# Side-chain swaps in a minibinder against Streptococcus DNA polymerase III subunits gamma and tau

The starting design is a 93-residue minibinder with four helices, and it has no reliably predicted position on its target. That target is a sequence from Streptococcus DNA polymerase III subunits gamma and tau, possibly a single domain.

Target sequence: MRVQIMNQFKRKSHEYKAIKRYWKLIQQDSHKLSDKRFYRPTFRMHLTNKEILDKLLSYSEDLKDHYHLYQLLLFHFQNKNPKKFFGLIEDNLKKIHPLF

Starting binder: NDEEEYLREYEELIEELVRILREENFSESIVRSVRDGLREAARAAARGGKAGYIELLRAAVRAGEKIMAAAEASDDEEKSDKPMHLIARILAV

The two are predicted to dock like this:
């Protein structure tokens, strides 16, 4: 997932650097994101983790789609529902490659 | 380089998955099949492009099916929980 998203951007771009630095926010449960505000040199702004995530998702529709898929995978894993877990993988394959 | 960095991250998670599968007493046949399938797909995914990611998604589906079937056959469906979490983490690399 990260490799696919990072290849959309030049290595020197702001978007590339921001996604690389904050990729772990993409992996977190969305309900556990901190709302504490700190200065973020990468953005030259005072931002919460949720605000950083919203900026990252705005950079790429593919990243946004993968983030929502990953959150659904985490949800079904936590609820021990393997049929829906595999169903989400299959649906994501159809979305990325409609010929599947 | 980025490809080597991604390969290290994939390999680290695959090794953790193998360790957990052995701890949960999955057969070596299943452990090796899952490891080898994910390693091959991870090499493809690390190069970038959509085809490599699709190979990784398919390897993850096959690995999950083998793990779930083995857990069900041993009447211990809970032993698949940690392996499935690791597969989700591999997909997020």

All structures and outcomes here are computed predictions, untested by experiment. Each round makes one or two swaps in the current lead, meaning the best design up to that point, and is judged against it. Swapped residues always belong to the binder.

## The binder's helices and C-terminal end

Round 1 puts alanine in place of Ile54, in helix 3, and predicted affinity is essentially unchanged. Neither version can be placed on the target with confidence, so the loss of bulk cannot be tied to any contact. The starting design remains the current lead.

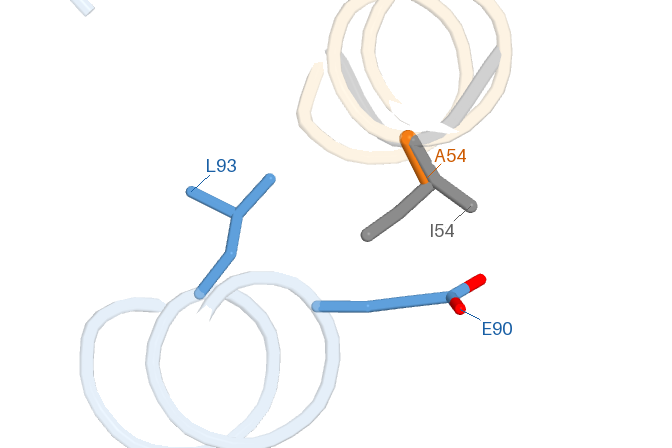
Alanine (orange) in place of Ile54 (gray), with target Glu90 and Leu93 in blue and the old binder laid onto the new pose. Throughout, dashed lines are the polar contacts of just the one model drawn; the text follows the consensus of the predictions, so the two can differ.

With valine in place of Ala45, in helix 2, round 2 leaves computed binding about level. The side chain is larger and branched, but the binder's position stays uncertain, and the swap is dropped.

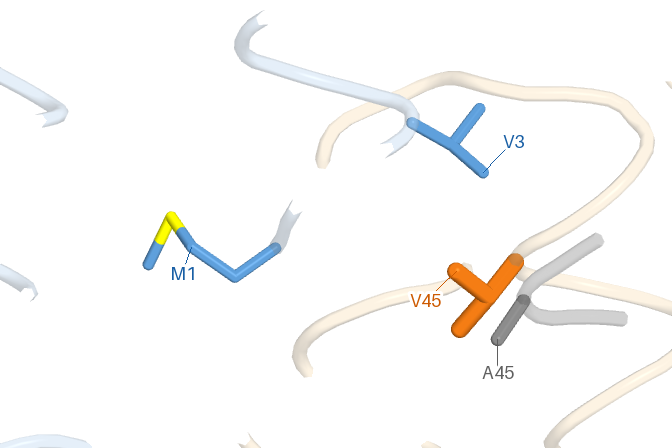
Valine in place of Ala45, with target Met1 and Val3.

Round 3 combines aspartate in place of Glu9, in helix 1, with leucine in place of the terminal Val93, and is predicted neither to stabilize nor to destabilize the complex. Both swaps alter length while preserving chemical character. No dependable pose emerges, and neither is kept.

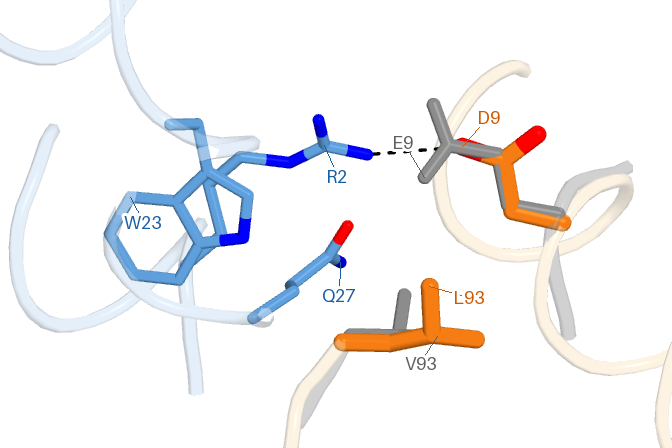
Leucine in place of Val93 and aspartate in place of Glu9, with target Arg2, Trp23 and Gln27.

## The target's aromatic face and its margins

Round 4 introduces arginine in place of both Ile54 and Met84, and predicted affinity is higher. The binder now has a defined pose: Arg54 lies against target Leu93 and Ile96, while Arg84, in helix 4, meets target Phe77, Pro82, Phe85 and Phe86. Arginine may suit these sites because its long stem can cover nonpolar surface while its charged tip reaches water. The two contributions cannot be separated, and both swaps carry forward.

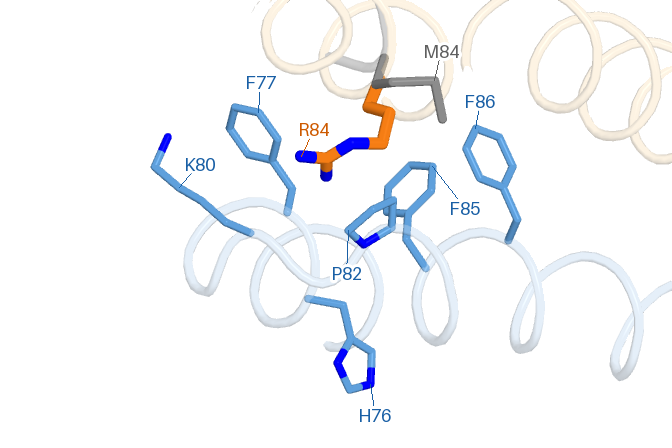
Arginine in place of Met84, with target residues including Phe77, Pro82, Phe85 and Phe86.

In round 5, with asparagine in place of Asp2 and phenylalanine in place of Ala88, computed binding goes up. In helix 4, Ala88 reaches only target Phe85, whereas the new ring also contacts target Tyr70, Leu73, Leu74 and Phe77. In helix 1, Asp2 forms salt bridges with target Arg11 and Lys20 and a hydrogen bond to target Tyr16; Asn2 makes just a hydrogen bond to that arginine. Filling the hydrophobic pocket is the likelier source of the gain, although neither swap is tested alone. Both join the current lead.

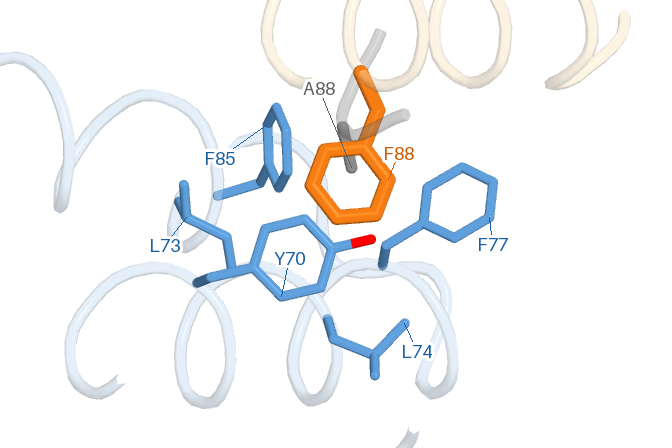
Phenylalanine in place of Ala88, with target Tyr70, Leu73, Leu74, Phe77 and Phe85.

Round 6, leucine in place of Ala92 at the end of helix 4, is expected to give a weaker binder. The alanine's backbone hydrogen-bonds to target Gln27, but with leucine the pose becomes uncertain. Such a close backbone approach may leave little room for a larger side chain. Ala92 stays.

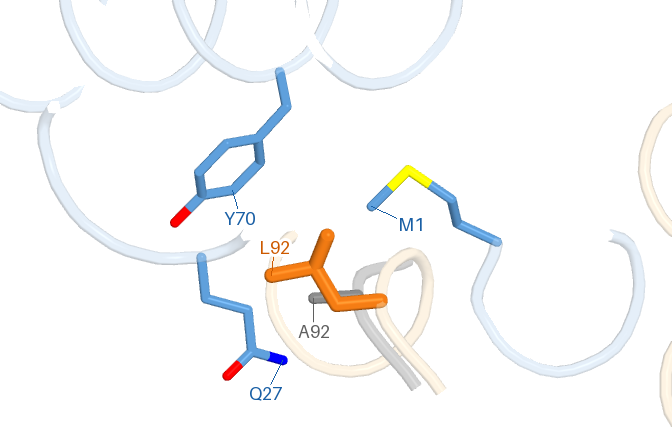
Leucine in place of Ala92, with target Met1, Gln27 and Tyr70.

Arginine in place of Glu65, in helix 3, leaves predicted affinity about the same in round 7. A like-charge pairing with target Glu90 becomes a salt bridge, but binder Leu57 loses contact with target Phe100, and the backbone of binder Val93 loses its hydrogen bond to target Arg2. These losses may offset the better charge match. The swap is not kept.

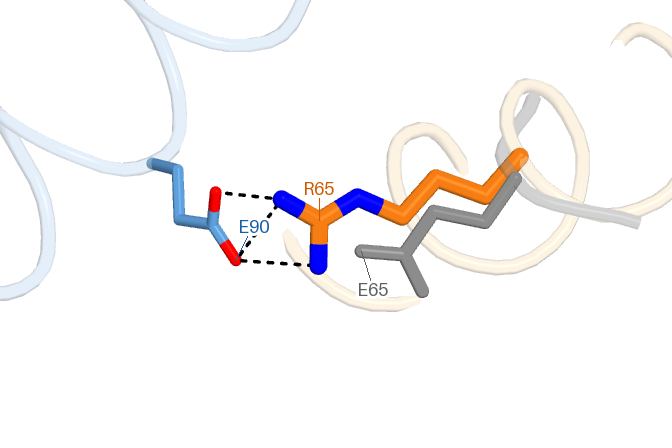
Arginine in place of Glu65, with target Glu90.

Round 8 pairs phenylalanine in place of Gly64 with tryptophan in place of Phe88, and computed binding goes down sharply. In the current lead, Gly64 of helix 3 grazes target Phe86 and Phe88 fills the hydrophobic pocket; the variant has no trustworthy pose. Crowding at either site could be responsible, and both swaps are discarded.

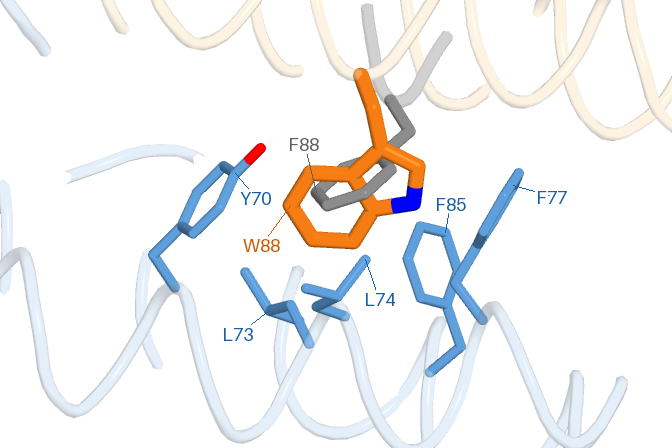
Tryptophan in place of Phe88, with target Tyr70, Leu73, Leu74, Phe77 and Phe85.

Round 9 tries tyrosine in place of Phe88, and predicted affinity is lower. The ring still meets target Tyr70, Leu73, Leu74 and Phe85 and adds a hydrogen bond to the backbone of target Gln27, but it loses target Phe77. New hydrogen bonds from binder Tyr53 and the Leu91 backbone to target Tyr70 do not compensate. Burying a hydroxyl in this largely nonpolar site probably costs more than it returns, and Phe88 is retained.

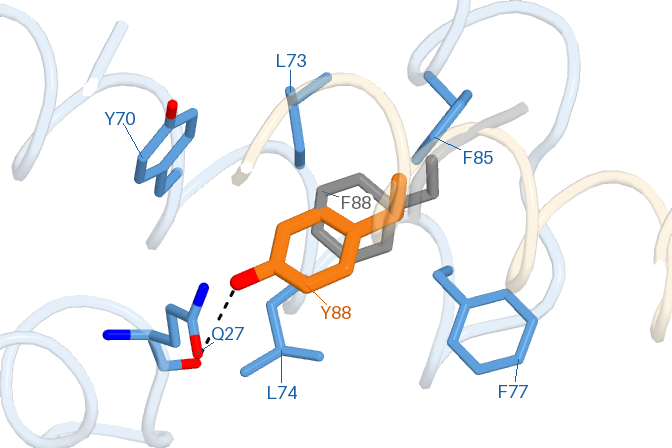
Tyrosine in place of Phe88, with target Gln27, Tyr70, Leu73, Leu74, Phe77 and Phe85.

In round 10, tyrosine in place of Ile87, in helix 4, is predicted to destabilize the complex severely. Isoleucine rests against target Phe86, whereas the tyrosine variant cannot be placed reliably. A long, rigid ring with a polar tip may not fit where a compact aliphatic group does. The current lead is unchanged.

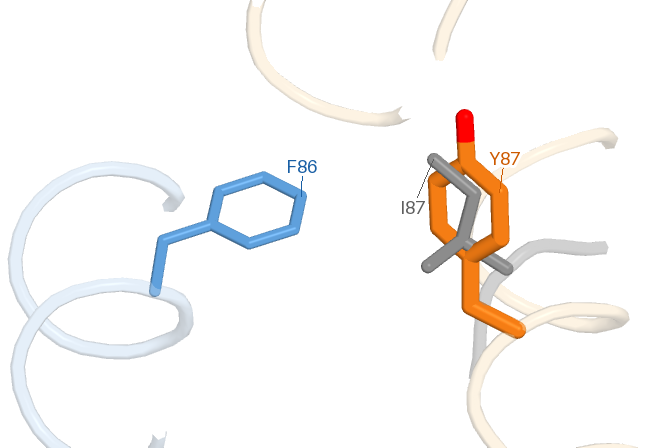
Tyrosine in place of Ile87, with target Phe86.

Round 11 places glutamate in place of His85, also in helix 4, and the result is expected to be a stronger binder. Both side chains lie against target Phe77, so the contacts do not explain the gain. Glutamate's greater tendency to form helices is one possible contributor. Glu85 is carried forward.

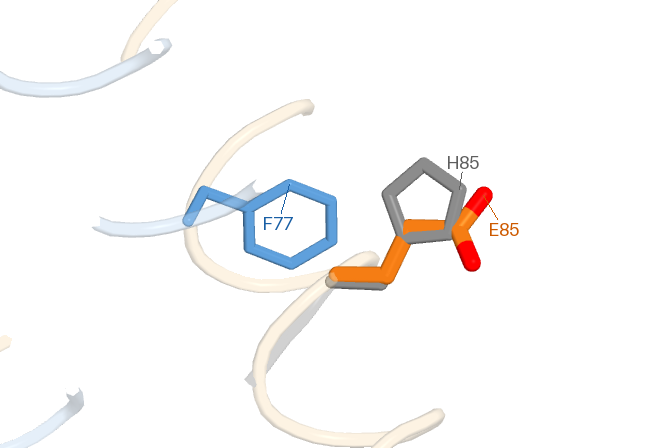
Glutamate in place of His85, with target Phe77.

Histidine in place of Arg84, in round 12, is predicted to stabilize the complex. By this stage the arginine contacts only target Pro82 and Phe86. Histidine keeps both and recovers target Phe77 and Phe85, while binder Met68 gains contact with target Lys83. A compact, flat ring plausibly nests among the phenylalanines better than a flexible chain does. This variant becomes the current lead.

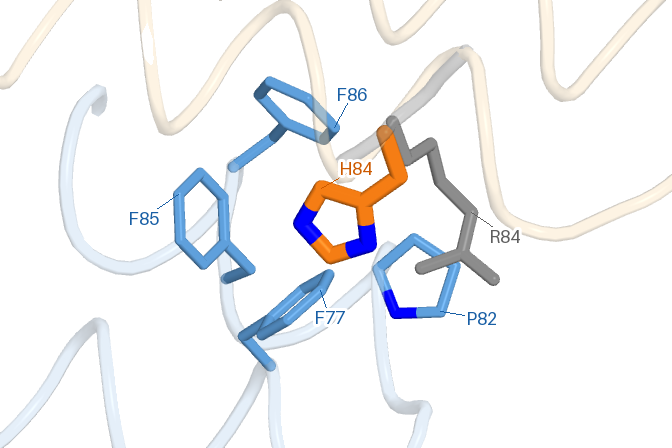
Histidine in place of Arg84, with target Phe77, Pro82, Phe85 and Phe86.

Round 13 uses isoleucine in place of Leu91, late in helix 4, and computed binding holds steady. Glancing contacts with target Met1 and Ile89 give way to firmer contact with target Phe85. The site appears to accept either isomer, and Leu91 remains.

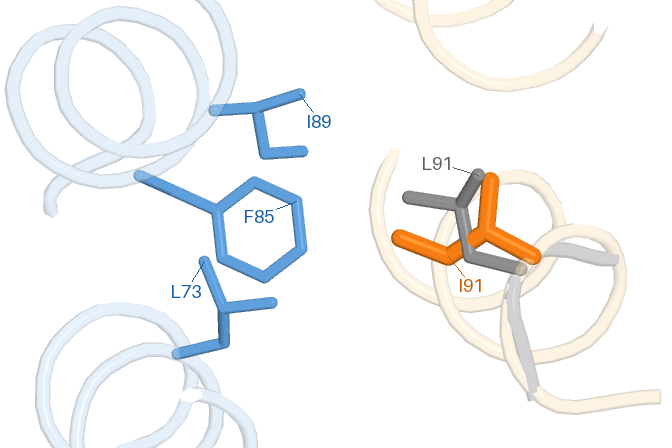
Isoleucine in place of Leu91, with target Leu73, Phe85 and Ile89.

## Target Asp62 and the target's chain ends

Round 14 brings glutamate in place of Lys50 and valine in place of Arg54, both in helix 3, and predicted affinity is lower. The lysine's salt bridge to target Asp62 disappears, and Glu50 only brushes target Gln4 and Ile96. Val54 keeps contact with target Leu93 and adds target His97, but cannot make arginine's hydrogen bond to the backbone of target Phe100. Either polar loss could account for the decline, and neither swap is adopted.

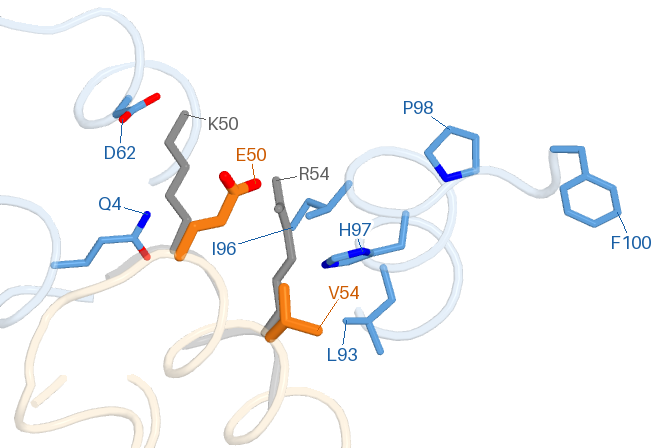
Valine in place of Arg54 and glutamate in place of Lys50, with target residues including Asp62, Leu93, His97 and Phe100.

With proline in place of Glu9 and asparagine in place of Lys50, round 15 shows no clear change in computed binding. Pro9 gives up a salt bridge with target Arg2 and finds no lasting partner. Asn50 still engages target Asp62, through a hydrogen bond instead of a salt bridge, and the backbones of binder Ala45 and Gly49 gain hydrogen bonds to target Gln4. The gains may balance the losses. Glu9 and Lys50 stay.

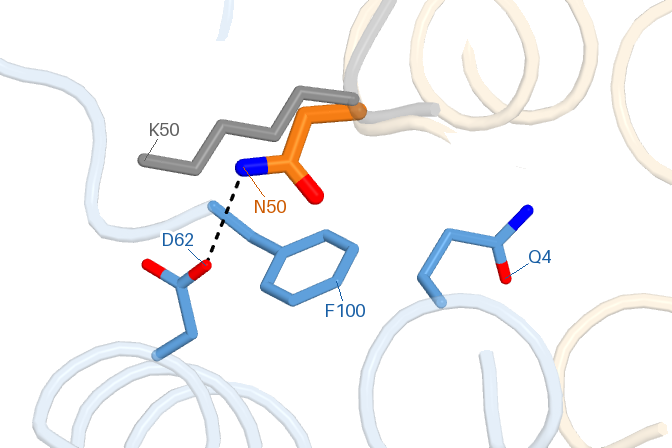
Asparagine in place of Lys50, with target Gln4, Asp62 and Phe100.

Round 16 puts asparagine in place of Val93, just beyond helix 4, and computed binding goes up. Valine only skims target Met1, Arg2 and Val3. Asparagine makes backbone-to-backbone hydrogen bonds with target Met1 and Arg2, plus a further hydrogen bond to that arginine. Binder Ala92 also trades its bond to target Gln27 for backbone pairing with target Arg2. The polar residue seems to help fasten the two chain ends together, and it enters the current lead.

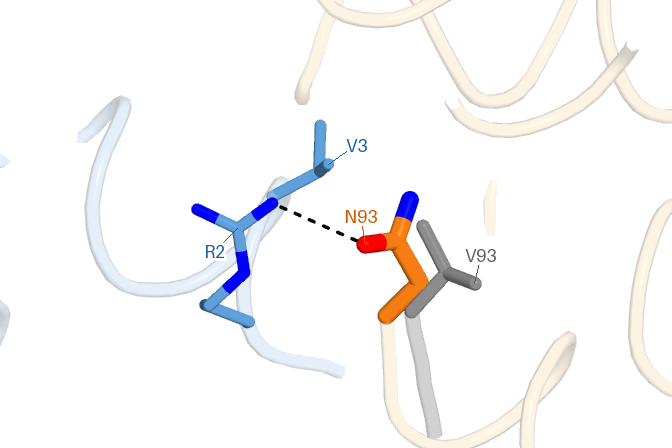
Asparagine in place of Val93, with target Arg2 and Val3.

Proline in place of Tyr6, in helix 1, is expected to make a weaker binder in round 17. Contact with target Val3 persists, but hydrogen bonds are lost from binder Tyr53 to target Met1 and from binder Ala92 and Asn93 to target Arg2. Proline may distort the helix, or the missing ring may leave the target's N-terminus less well supported. Tyr6 is kept.

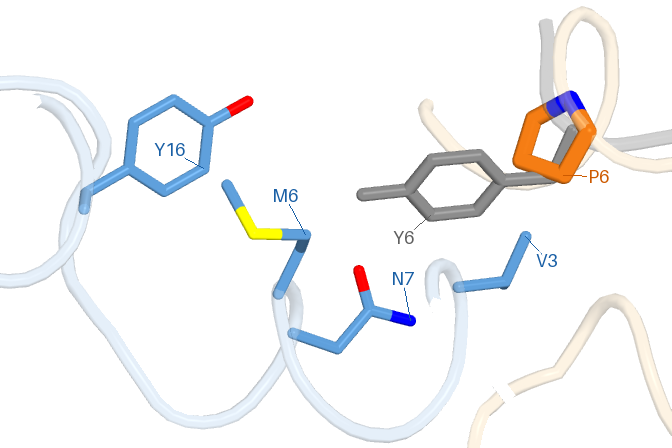
Proline in place of Tyr6, with target Val3, Met6, Asn7 and Tyr16.

## The surface around target Pro82 and Phe86

Round 18 has methionine in place of both Gly64 and His84, and predicted affinity is much lower. Met64 reaches target Phe85 and Phe86, where glycine makes only faint contact with the latter. Met84, however, holds only target Phe77 from histidine's cluster, and binder Lys50, Tyr53 and Arg54 lose their polar links to the target. Added bulk may displace helix 3, though the loss of histidine could matter as much. Both swaps are rejected.

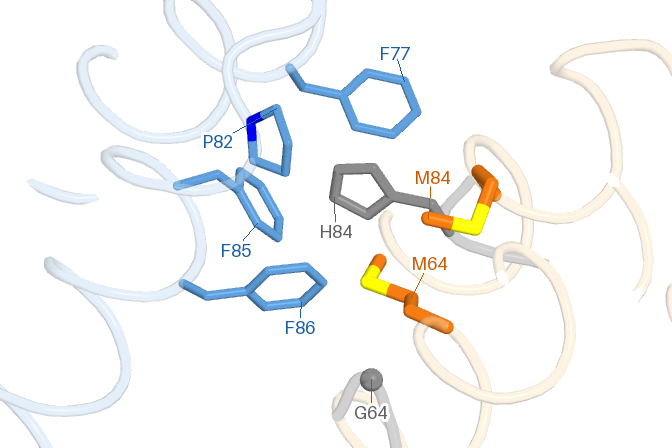
Methionine in place of both His84 and Gly64, with target Phe77, Pro82, Phe85 and Phe86.

In round 19, serine in place of Lys50 together with methionine in place of His84 is predicted to destabilize the complex greatly. Ser50 loses the salt bridge to target Asp62 and makes only slight contact with target Gln4 and Phe100. Met84 retains just target Phe86, and binder Met68 parts from target Lys83. As in round 18, methionine covers less of the aromatic cluster, which suggests that the ring matters, although that swap is not isolated in either round. The current lead stands.

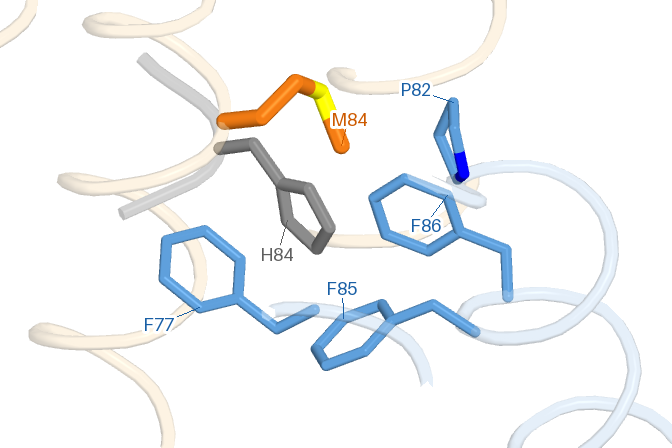
Methionine in place of His84, with target Phe77, Pro82, Phe85 and Phe86.

## The whole interface

The best design is the one from round 16, with a confidently modelled interface and far higher predicted affinity than the start. It differs from the start by carrying Asn2, Arg54, His84, Glu85, Phe88 and Asn93.

Final binder: NNEEEYLREYEELIEELVRILREENFSESIVRSVRDGLREAARAAARGGKAGYRELLRAAVRAGEKIMAAAEASDDEEKSDKPHELIFRILAN

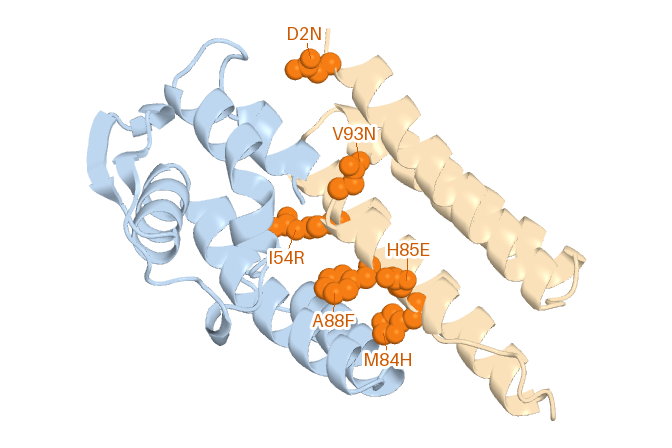
The final complex, with the target in pale blue, the binder in pale orange and side chains that differ from the start as orange spheres.

The predictions favor a closely fitted helix 4 on the target's aromatic face. Phenylalanine at binder position 88 fills the pocket of target Tyr70, Leu73, Leu74, Phe77 and Phe85. Histidine at 84 spans target Phe77, Pro82, Phe85 and Phe86, and a compact isoleucine at 87 meets target Phe86. Glutamate is preferred to histidine at binder position 85, for reasons the contacts leave open.

Around this core, they favor polar anchors. Binder position 50 suits a partner for target Asp62, either lysine or possibly asparagine, while arginine at 54 reaches the backbone of target Phe100 and asparagine at 93 pairs with the target's N-terminus. Binder Tyr6, Tyr10 and Tyr53 support that same segment, and binder Leu57 and Val61 cover target Ile89.

The predictions disfavor tyrosine at binder positions 87 and 88, leucine at 92 and proline at 6. On the less direct evidence of paired swaps, they also argue against bulk at 64, tryptophan at 88, methionine at 84 and removal of the polar links at 50 and 54. A new salt bridge or hydrogen bond does not by itself raise predicted affinity, particularly when other contacts are lost along the way.